Researcher: The target is a BHLH domain-containing protein from Rhabditida: MSEAGLRLNINMRERCRMHDLNEALDDLRAVIPYAHGNSVRKLSKIATLLLAKNHIIMQTNAIEELRQIVQNQQRQLEQLQRSESPLETPEK

The starting design is an 86-residue minibinder: SDDERFERLARRYDFYSLRGDLGEEDAAGISPADLFRKLYRASEGNPAFTSHQRELVRALPSLDDARSIRRLVAGIREVRRILAAQ

Predicted starting complex, target first:
Amino acid sequence: MSEAGLRLNINMRERCRMHDLNEALDDLRAVIPYAHGNSVRKLSKIATLLLAKNHIIMQTNAIEELRQIVQNQQRQLEQLQRSESPLETPEK
Amino acid sequence: SDDERFERLARRYDFYSLRGDLGEEDAAGISPADLFRKLYRASEGNPAFTSHQRELVRALPSLDDARSIRRLVAGIREVRRILAAQ
Repeated sequence: MSEAGLRLNINMRERCRMHDLNEALDDLRAVIPYAHGNSVRKLSKIATLLLAKNHIIMQTNAIEELRQIVQNQQRQLEQLQRSESPLETPEK
Repeated sequence: SDDERFERLARRYDFYSLRGDLGEEDAAGISPADLFRKLYRASEGNPAFTSHQRELVRALPSLDDARSIRRLVAGIREVRRILAAQ
């Protein structure tokens, strides 16, 4: 392959990479809820990435909080079931 | 009350957007507590759901190329698909 042909291939791959990156950013904007507000037409790349990062962290934290709430409710239910069995077996 | 707590969490973490993915008729009839129980069952009983959550967290530091961003989009969509299938 000639040196000019190699350079053209590198430049074309870089343009495809930038186009692919921009399309992926548009896909990301479509799935984060902050981008559905219409006061800003299109978020910058940095704003999109920051909001996406915050969204994922918040989803992860919310799922963990909900998991802990359910585990606590299960413990409370088990404690109530033990309380419904009076402590003392009949002594006599 | 626990229902009020679940509703605040759902609003704070945008669970109503996930409810919209379940369909408008289903979303209208689902209480915050039932939505939470549906999400909990999906996360506990589906290893793919937990794996996708871990991958989303791992991808956060490297959101600077198309492959990483597309993995993130796919993971977000897969979480929604799993919840809709419950």

How does it sit on the target?

Modeller: It has no reliably predicted placement, so its contacts can't be assigned. All structures and outcomes here come from a structure prediction model, and real binding may differ.

Researcher: What happens to affinity with Ala66 to Tyr and Val73 to Asn, both in the binder's fifth helix?

Modeller: Predicted affinity falls. Asparagine suits helices poorly, but neither design settles on the target, so contacts can't explain the drop.

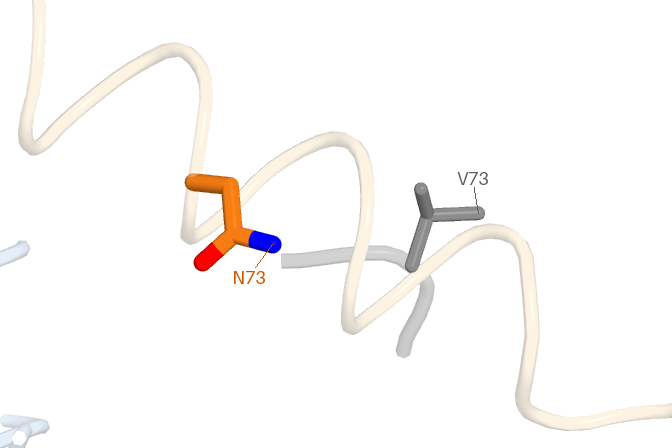
Val73 to Asn, with no target residue near enough to draw; close-ups show old side chains gray, new ones orange and target residues blue. The close-ups each come from a single predicted structure, whose polar contacts are dashed; the discussion ignores those that don't recur across predictions.

Researcher: Following Leu9 to Ile in helix one, plus Ala66 to Glu and Leu72 to Gly in helix five, how does the binder compare with the start?

Modeller: It is predicted to bind worse. Its placement stays uncertain, though glycine removes a hydrophobic side chain and may loosen the helix.

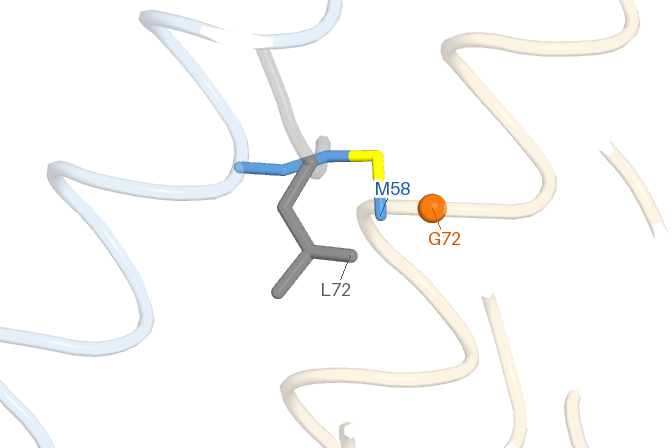
Leu72 to Gly, with target Met58.

Researcher: Is a variant with Asp14 to Arg, in the loop after helix one, and Leu72 to Asn worth pursuing?

Modeller: No, modelled binding is weaker. One edit reverses a charge and the other makes a hydrophobic position polar, but no dependable contacts show which matters.

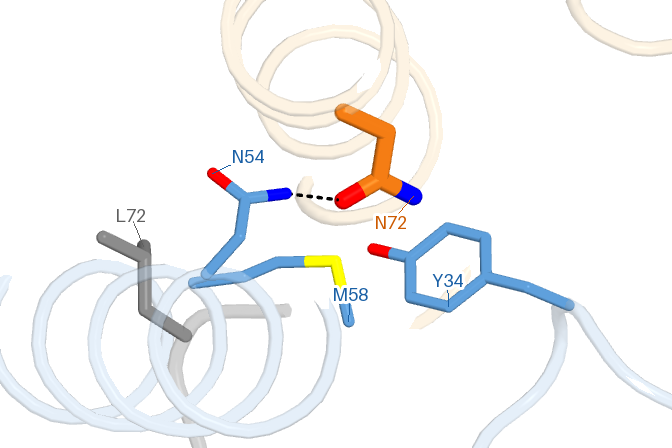
Leu72 to Asn, with target Tyr34, Asn54 and Met58.

Researcher: Is Tyr40 to Gln in helix three, together with Leu72 to Ser, neutral for binding?

Modeller: No, it is predicted to be detrimental. Both trade bulky side chains for smaller polar ones, and the interface remains unresolved.

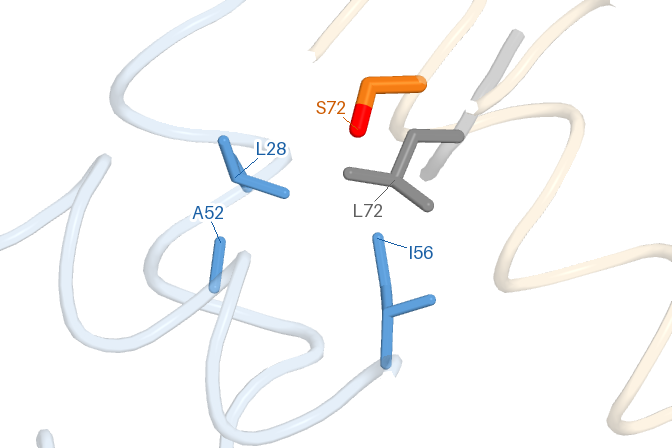
Leu72 to Ser, with target Leu28, Ala52 and Ile56.

Researcher: Does Arg5 to Val in helix one, with Leu72 to Glu and Arg80 to Pro in helix five, strengthen the binder's hold?

Modeller: No, computed binding gets weaker. Proline may disrupt the helix, although there is no trustworthy pose to check that against.

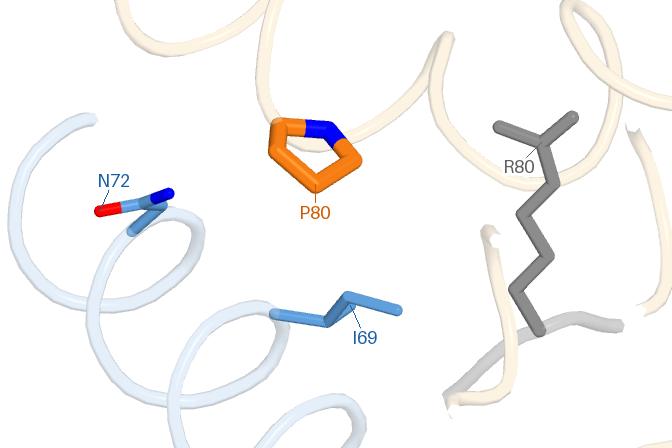
Arg80 to Pro, with target Ile69 and Asn72.

Researcher: What happens to affinity with Phe36 to Met in helix three and Leu72 to Arg?

Modeller: It is expected to fall, again without a defined interface. Every variant replacing binder Leu72 has lost ground, which suggests a hydrophobic residue belongs there, though each carries other edits.

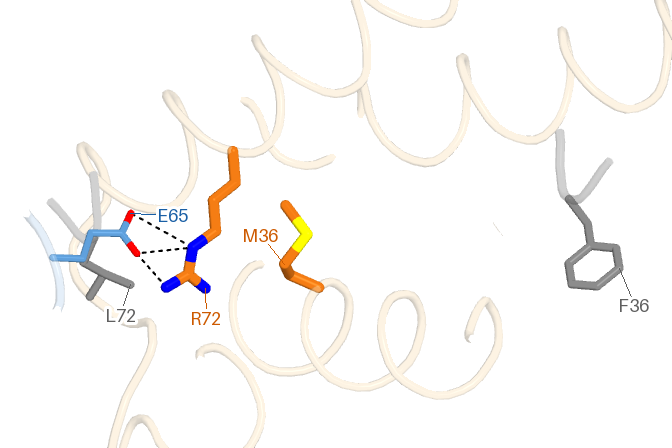
Leu72 to Arg and Phe36 to Met, with target Glu65.

Researcher: How does the binder compare after Asp14 to Trp and Arg80 to Leu?

Modeller: It is predicted to bind worse than the start, which remains the current lead. Exchanging these charges for hydrophobic groups still gives no clear pose to interpret.

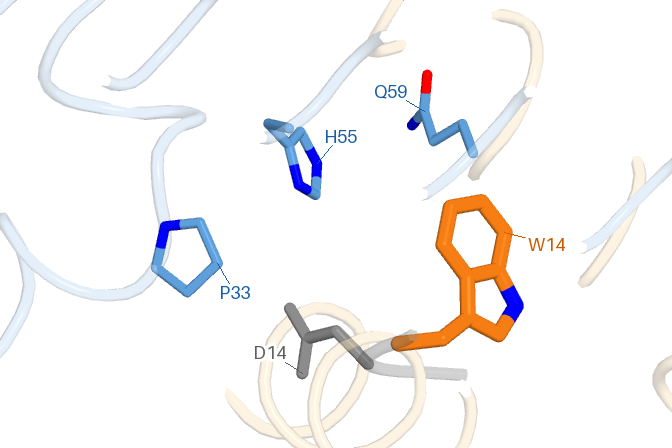
Asp14 to Trp, with target Pro33, His55 and Gln59.

Researcher: Is a variant with Tyr16 to Arg and Asp21 to Leu in helix two, plus Thr50 to Val in helix four, worth pursuing?

Modeller: Yes, it is predicted to bind far better and becomes the current lead, carrying all three edits forward. The binder now takes a definite position: its Arg16 rests against target Tyr34, Leu21 against target Gln59, and Val50 against target Arg67. Leucine and valine are probably easier to bury than the aspartate and threonine they replace, but no single edit can take the credit.

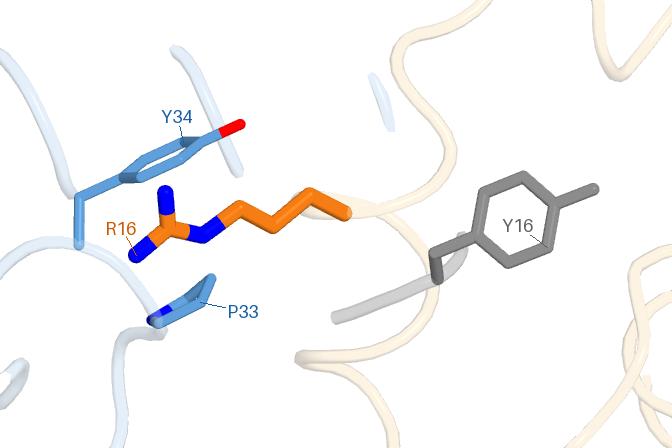
Tyr16 to Arg, with target Pro33 and Tyr34.

Researcher: Is Phe49 to Lys in helix four, with Ala66 to Met, a neutral change?

Modeller: No, it is highly detrimental in the prediction. In the current lead, binder Phe49 covers target Ile63 and binder Ala66 sits against target Asp20; the variant loses its defined placement. A charge beside isoleucine, or crowding where alanine fits, could be responsible.

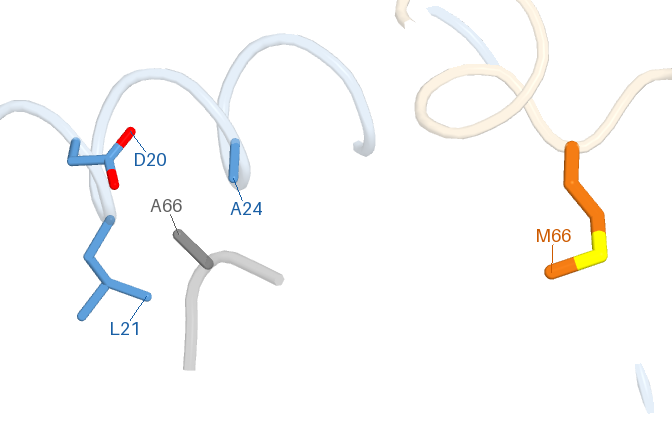
Ala66 to Met, with target Asp20, Leu21 and Ala24.

Researcher: Do Ser17 to Thr in helix two and Val73 to Met strengthen the hold?

Modeller: No, modelled binding gets much weaker. Beforehand, binder Ser17 meets target His55, and binder Val73 nestles among target Asp27, Leu28 and Val31. Afterwards the pose is uncertain, perhaps because there is little room for added bulk.

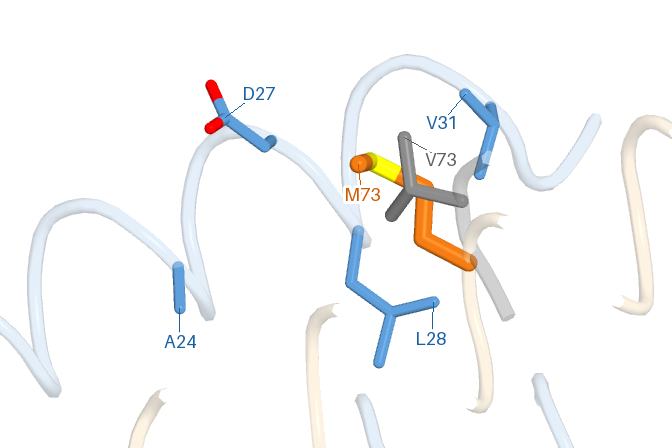
Val73 to Met, with target Ala24, Asp27, Leu28 and Val31.

Researcher: What happens to affinity with Leu60 to Trp in helix four and Arg70 to Val in helix five?

Modeller: Predicted affinity falls sharply. Binder Leu60 normally lies against target Lys53, Ile56 and Ile57, while binder Arg70 forms salt bridges with target Asp20 and Glu23. Tryptophan may not fit, and valine cannot pair with acids; either could explain why the variant has no settled position.

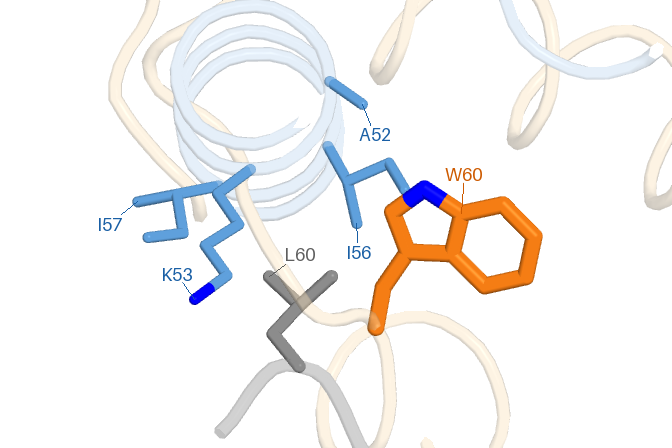
Leu60 to Trp, with target Ala52, Lys53, Ile56 and Ile57.

Researcher: Following Leu9 to Tyr, Tyr40 to Leu and Arg70 to Tyr, how does the binder compare with the current lead?

Modeller: It is predicted to bind far worse. In the current lead, binder Leu9 touches target Glu65, Leu66 and Ile69, and binder Tyr40 touches target Leu66 and Val70. The variant can't be placed reliably. Losing the Arg70 salt bridges is again a plausible cause, as is a bulky ring at binder position 9.

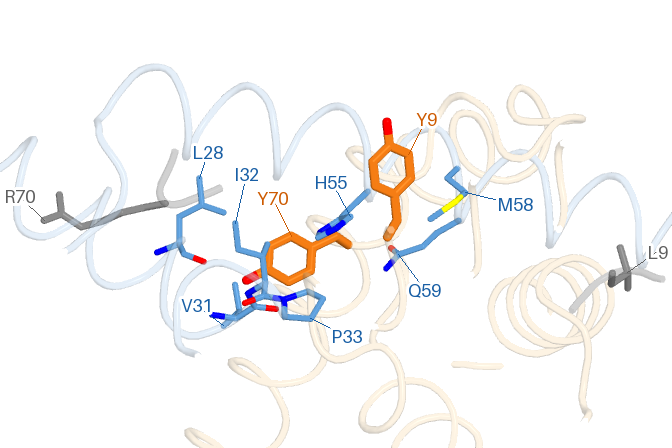
Arg70 to Tyr and Leu9 to Tyr, with target residues including Leu28, Val31, His55 and Met58.

Researcher: Is a variant with Ile69 to Trp and Arg80 to Tyr, both in helix five, worth pursuing?

Modeller: No, computed binding is far worse. Binder Ile69 fits a hydrophobic patch of target Ala24, Leu25, Leu28 and Leu49, and binder Arg80 hydrogen bonds to the backbone of target Val31. With the aromatic replacements, no clear pose survives, possibly through overfilling the patch or losing that bond.

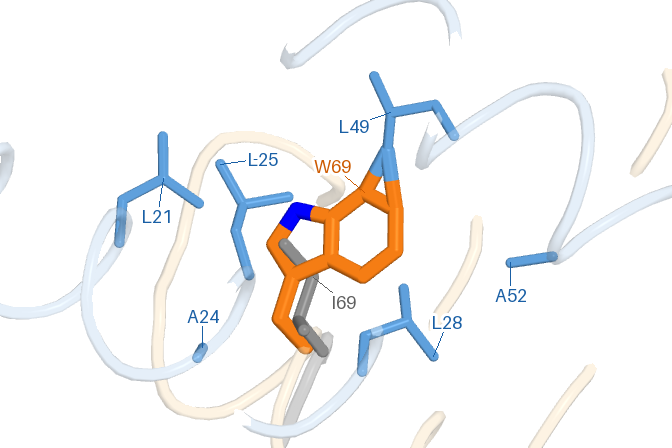
Ile69 to Trp, with target residues including Ala24, Leu25, Leu28 and Leu49.

Researcher: Is Glu24 to Leu, in the loop after helix two, with Ser43 to Ile in helix three, neutral?

Modeller: No, it is predicted to be beneficial, and both edits join the current lead. Binder Ser43 reaches only target Arg67, whereas isoleucine also meets target Ile63, Leu66 and Val70, a good chemical match. Binder Glu24 grazes target His36, and its replacement has no consistent partner. Elsewhere, binder Leu21 gains target Pro33 and Ile56, binder Leu22 gains target Gln59, and binder Arg16 leaves target Tyr34. The new hydrophobic packing probably helps, but the two edits aren't separated.

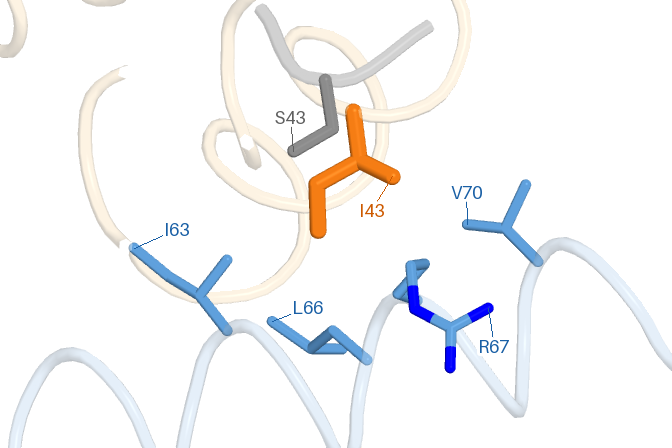
Ser43 to Ile, with target Ile63, Leu66, Arg67 and Val70.

Researcher: Do Leu21 to Trp, Tyr40 to Leu and, in helix four, Val57 to Phe strengthen the hold?

Modeller: No, predicted binding stays roughly where it was, so the current lead stands. Binder Trp21 keeps target Pro33 and His55 but trades Ile56 and Gln59 for Ile32, Leu51 and Ala52. Binder Leu40 meets target Leu66, giving up Val70 and a hydrogen bond to Gln73. Binder Phe57 keeps target Thr60 and adds Ile57. Gains and losses may cancel.

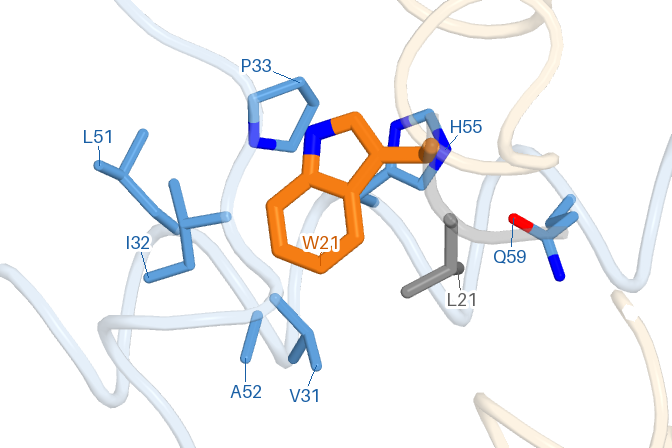
Leu21 to Trp, with target residues including Ile32, Pro33, Leu51, Ala52 and His55.

Researcher: What happens to affinity with Gln53 to Leu in helix four and Val73 to Ala?

Modeller: It is expected to fall steeply. Binder Gln53 hydrogen bonds to target Gln59 and Thr60; leucine cannot, and retains only the contact with target Ile63. Binder Ala73 still touches target Asp27 and Leu28, with a smaller side chain. Lost hydrogen bonds, thinner packing or both could account for it.

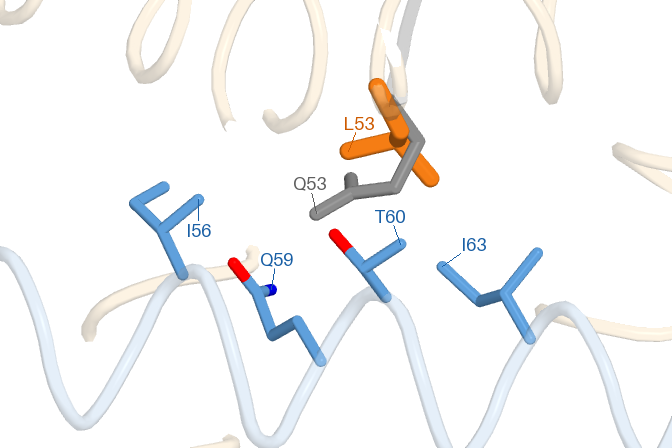
Gln53 to Leu, with target Ile56, Gln59, Thr60 and Ile63.

Researcher: Which design is best overall?

Modeller: The one carrying Tyr16 to Arg, Asp21 to Leu, Glu24 to Leu, Ser43 to Ile and Thr50 to Val, predicted to bind far better than the start: SDDERFERLARRYDFRSLRGLLGLEDAAGISPADLFRKLYRAIEGNPAFVSHQRELVRALPSLDDARSIRRLVAGIREVRRILAAQ

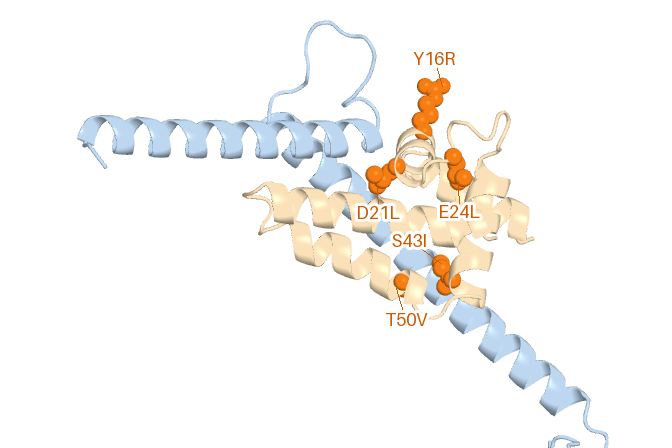
The whole final complex, with the target pale blue, the binder pale orange and side chains that differ from the start as orange spheres.

Researcher: What does this target want from a binder?

Modeller: The predictions favor medium-sized hydrophobic side chains along the target's helices. Binder Leu9, Ile43 and Phe49 cover the stretch around target Ile63 and Leu66. Binder Leu21, Leu60 and Leu72 surround target Ile56, and binder Ile69 and Val73 meet target Leu28.

They also favor polar partners alongside: binder Gln53 for target Gln59 and Thr60, binder Arg70 for target Asp20 and Glu23, and binder Arg80 for the backbone of target Val31.

Because the edits come in groups, each preference is an inference. With that caution, the predictions argue against removing those polar partners, charging binder position 49, putting glycine or polar residues at 72, forcing tryptophan into 60 or 69, or replacing the valine at 73.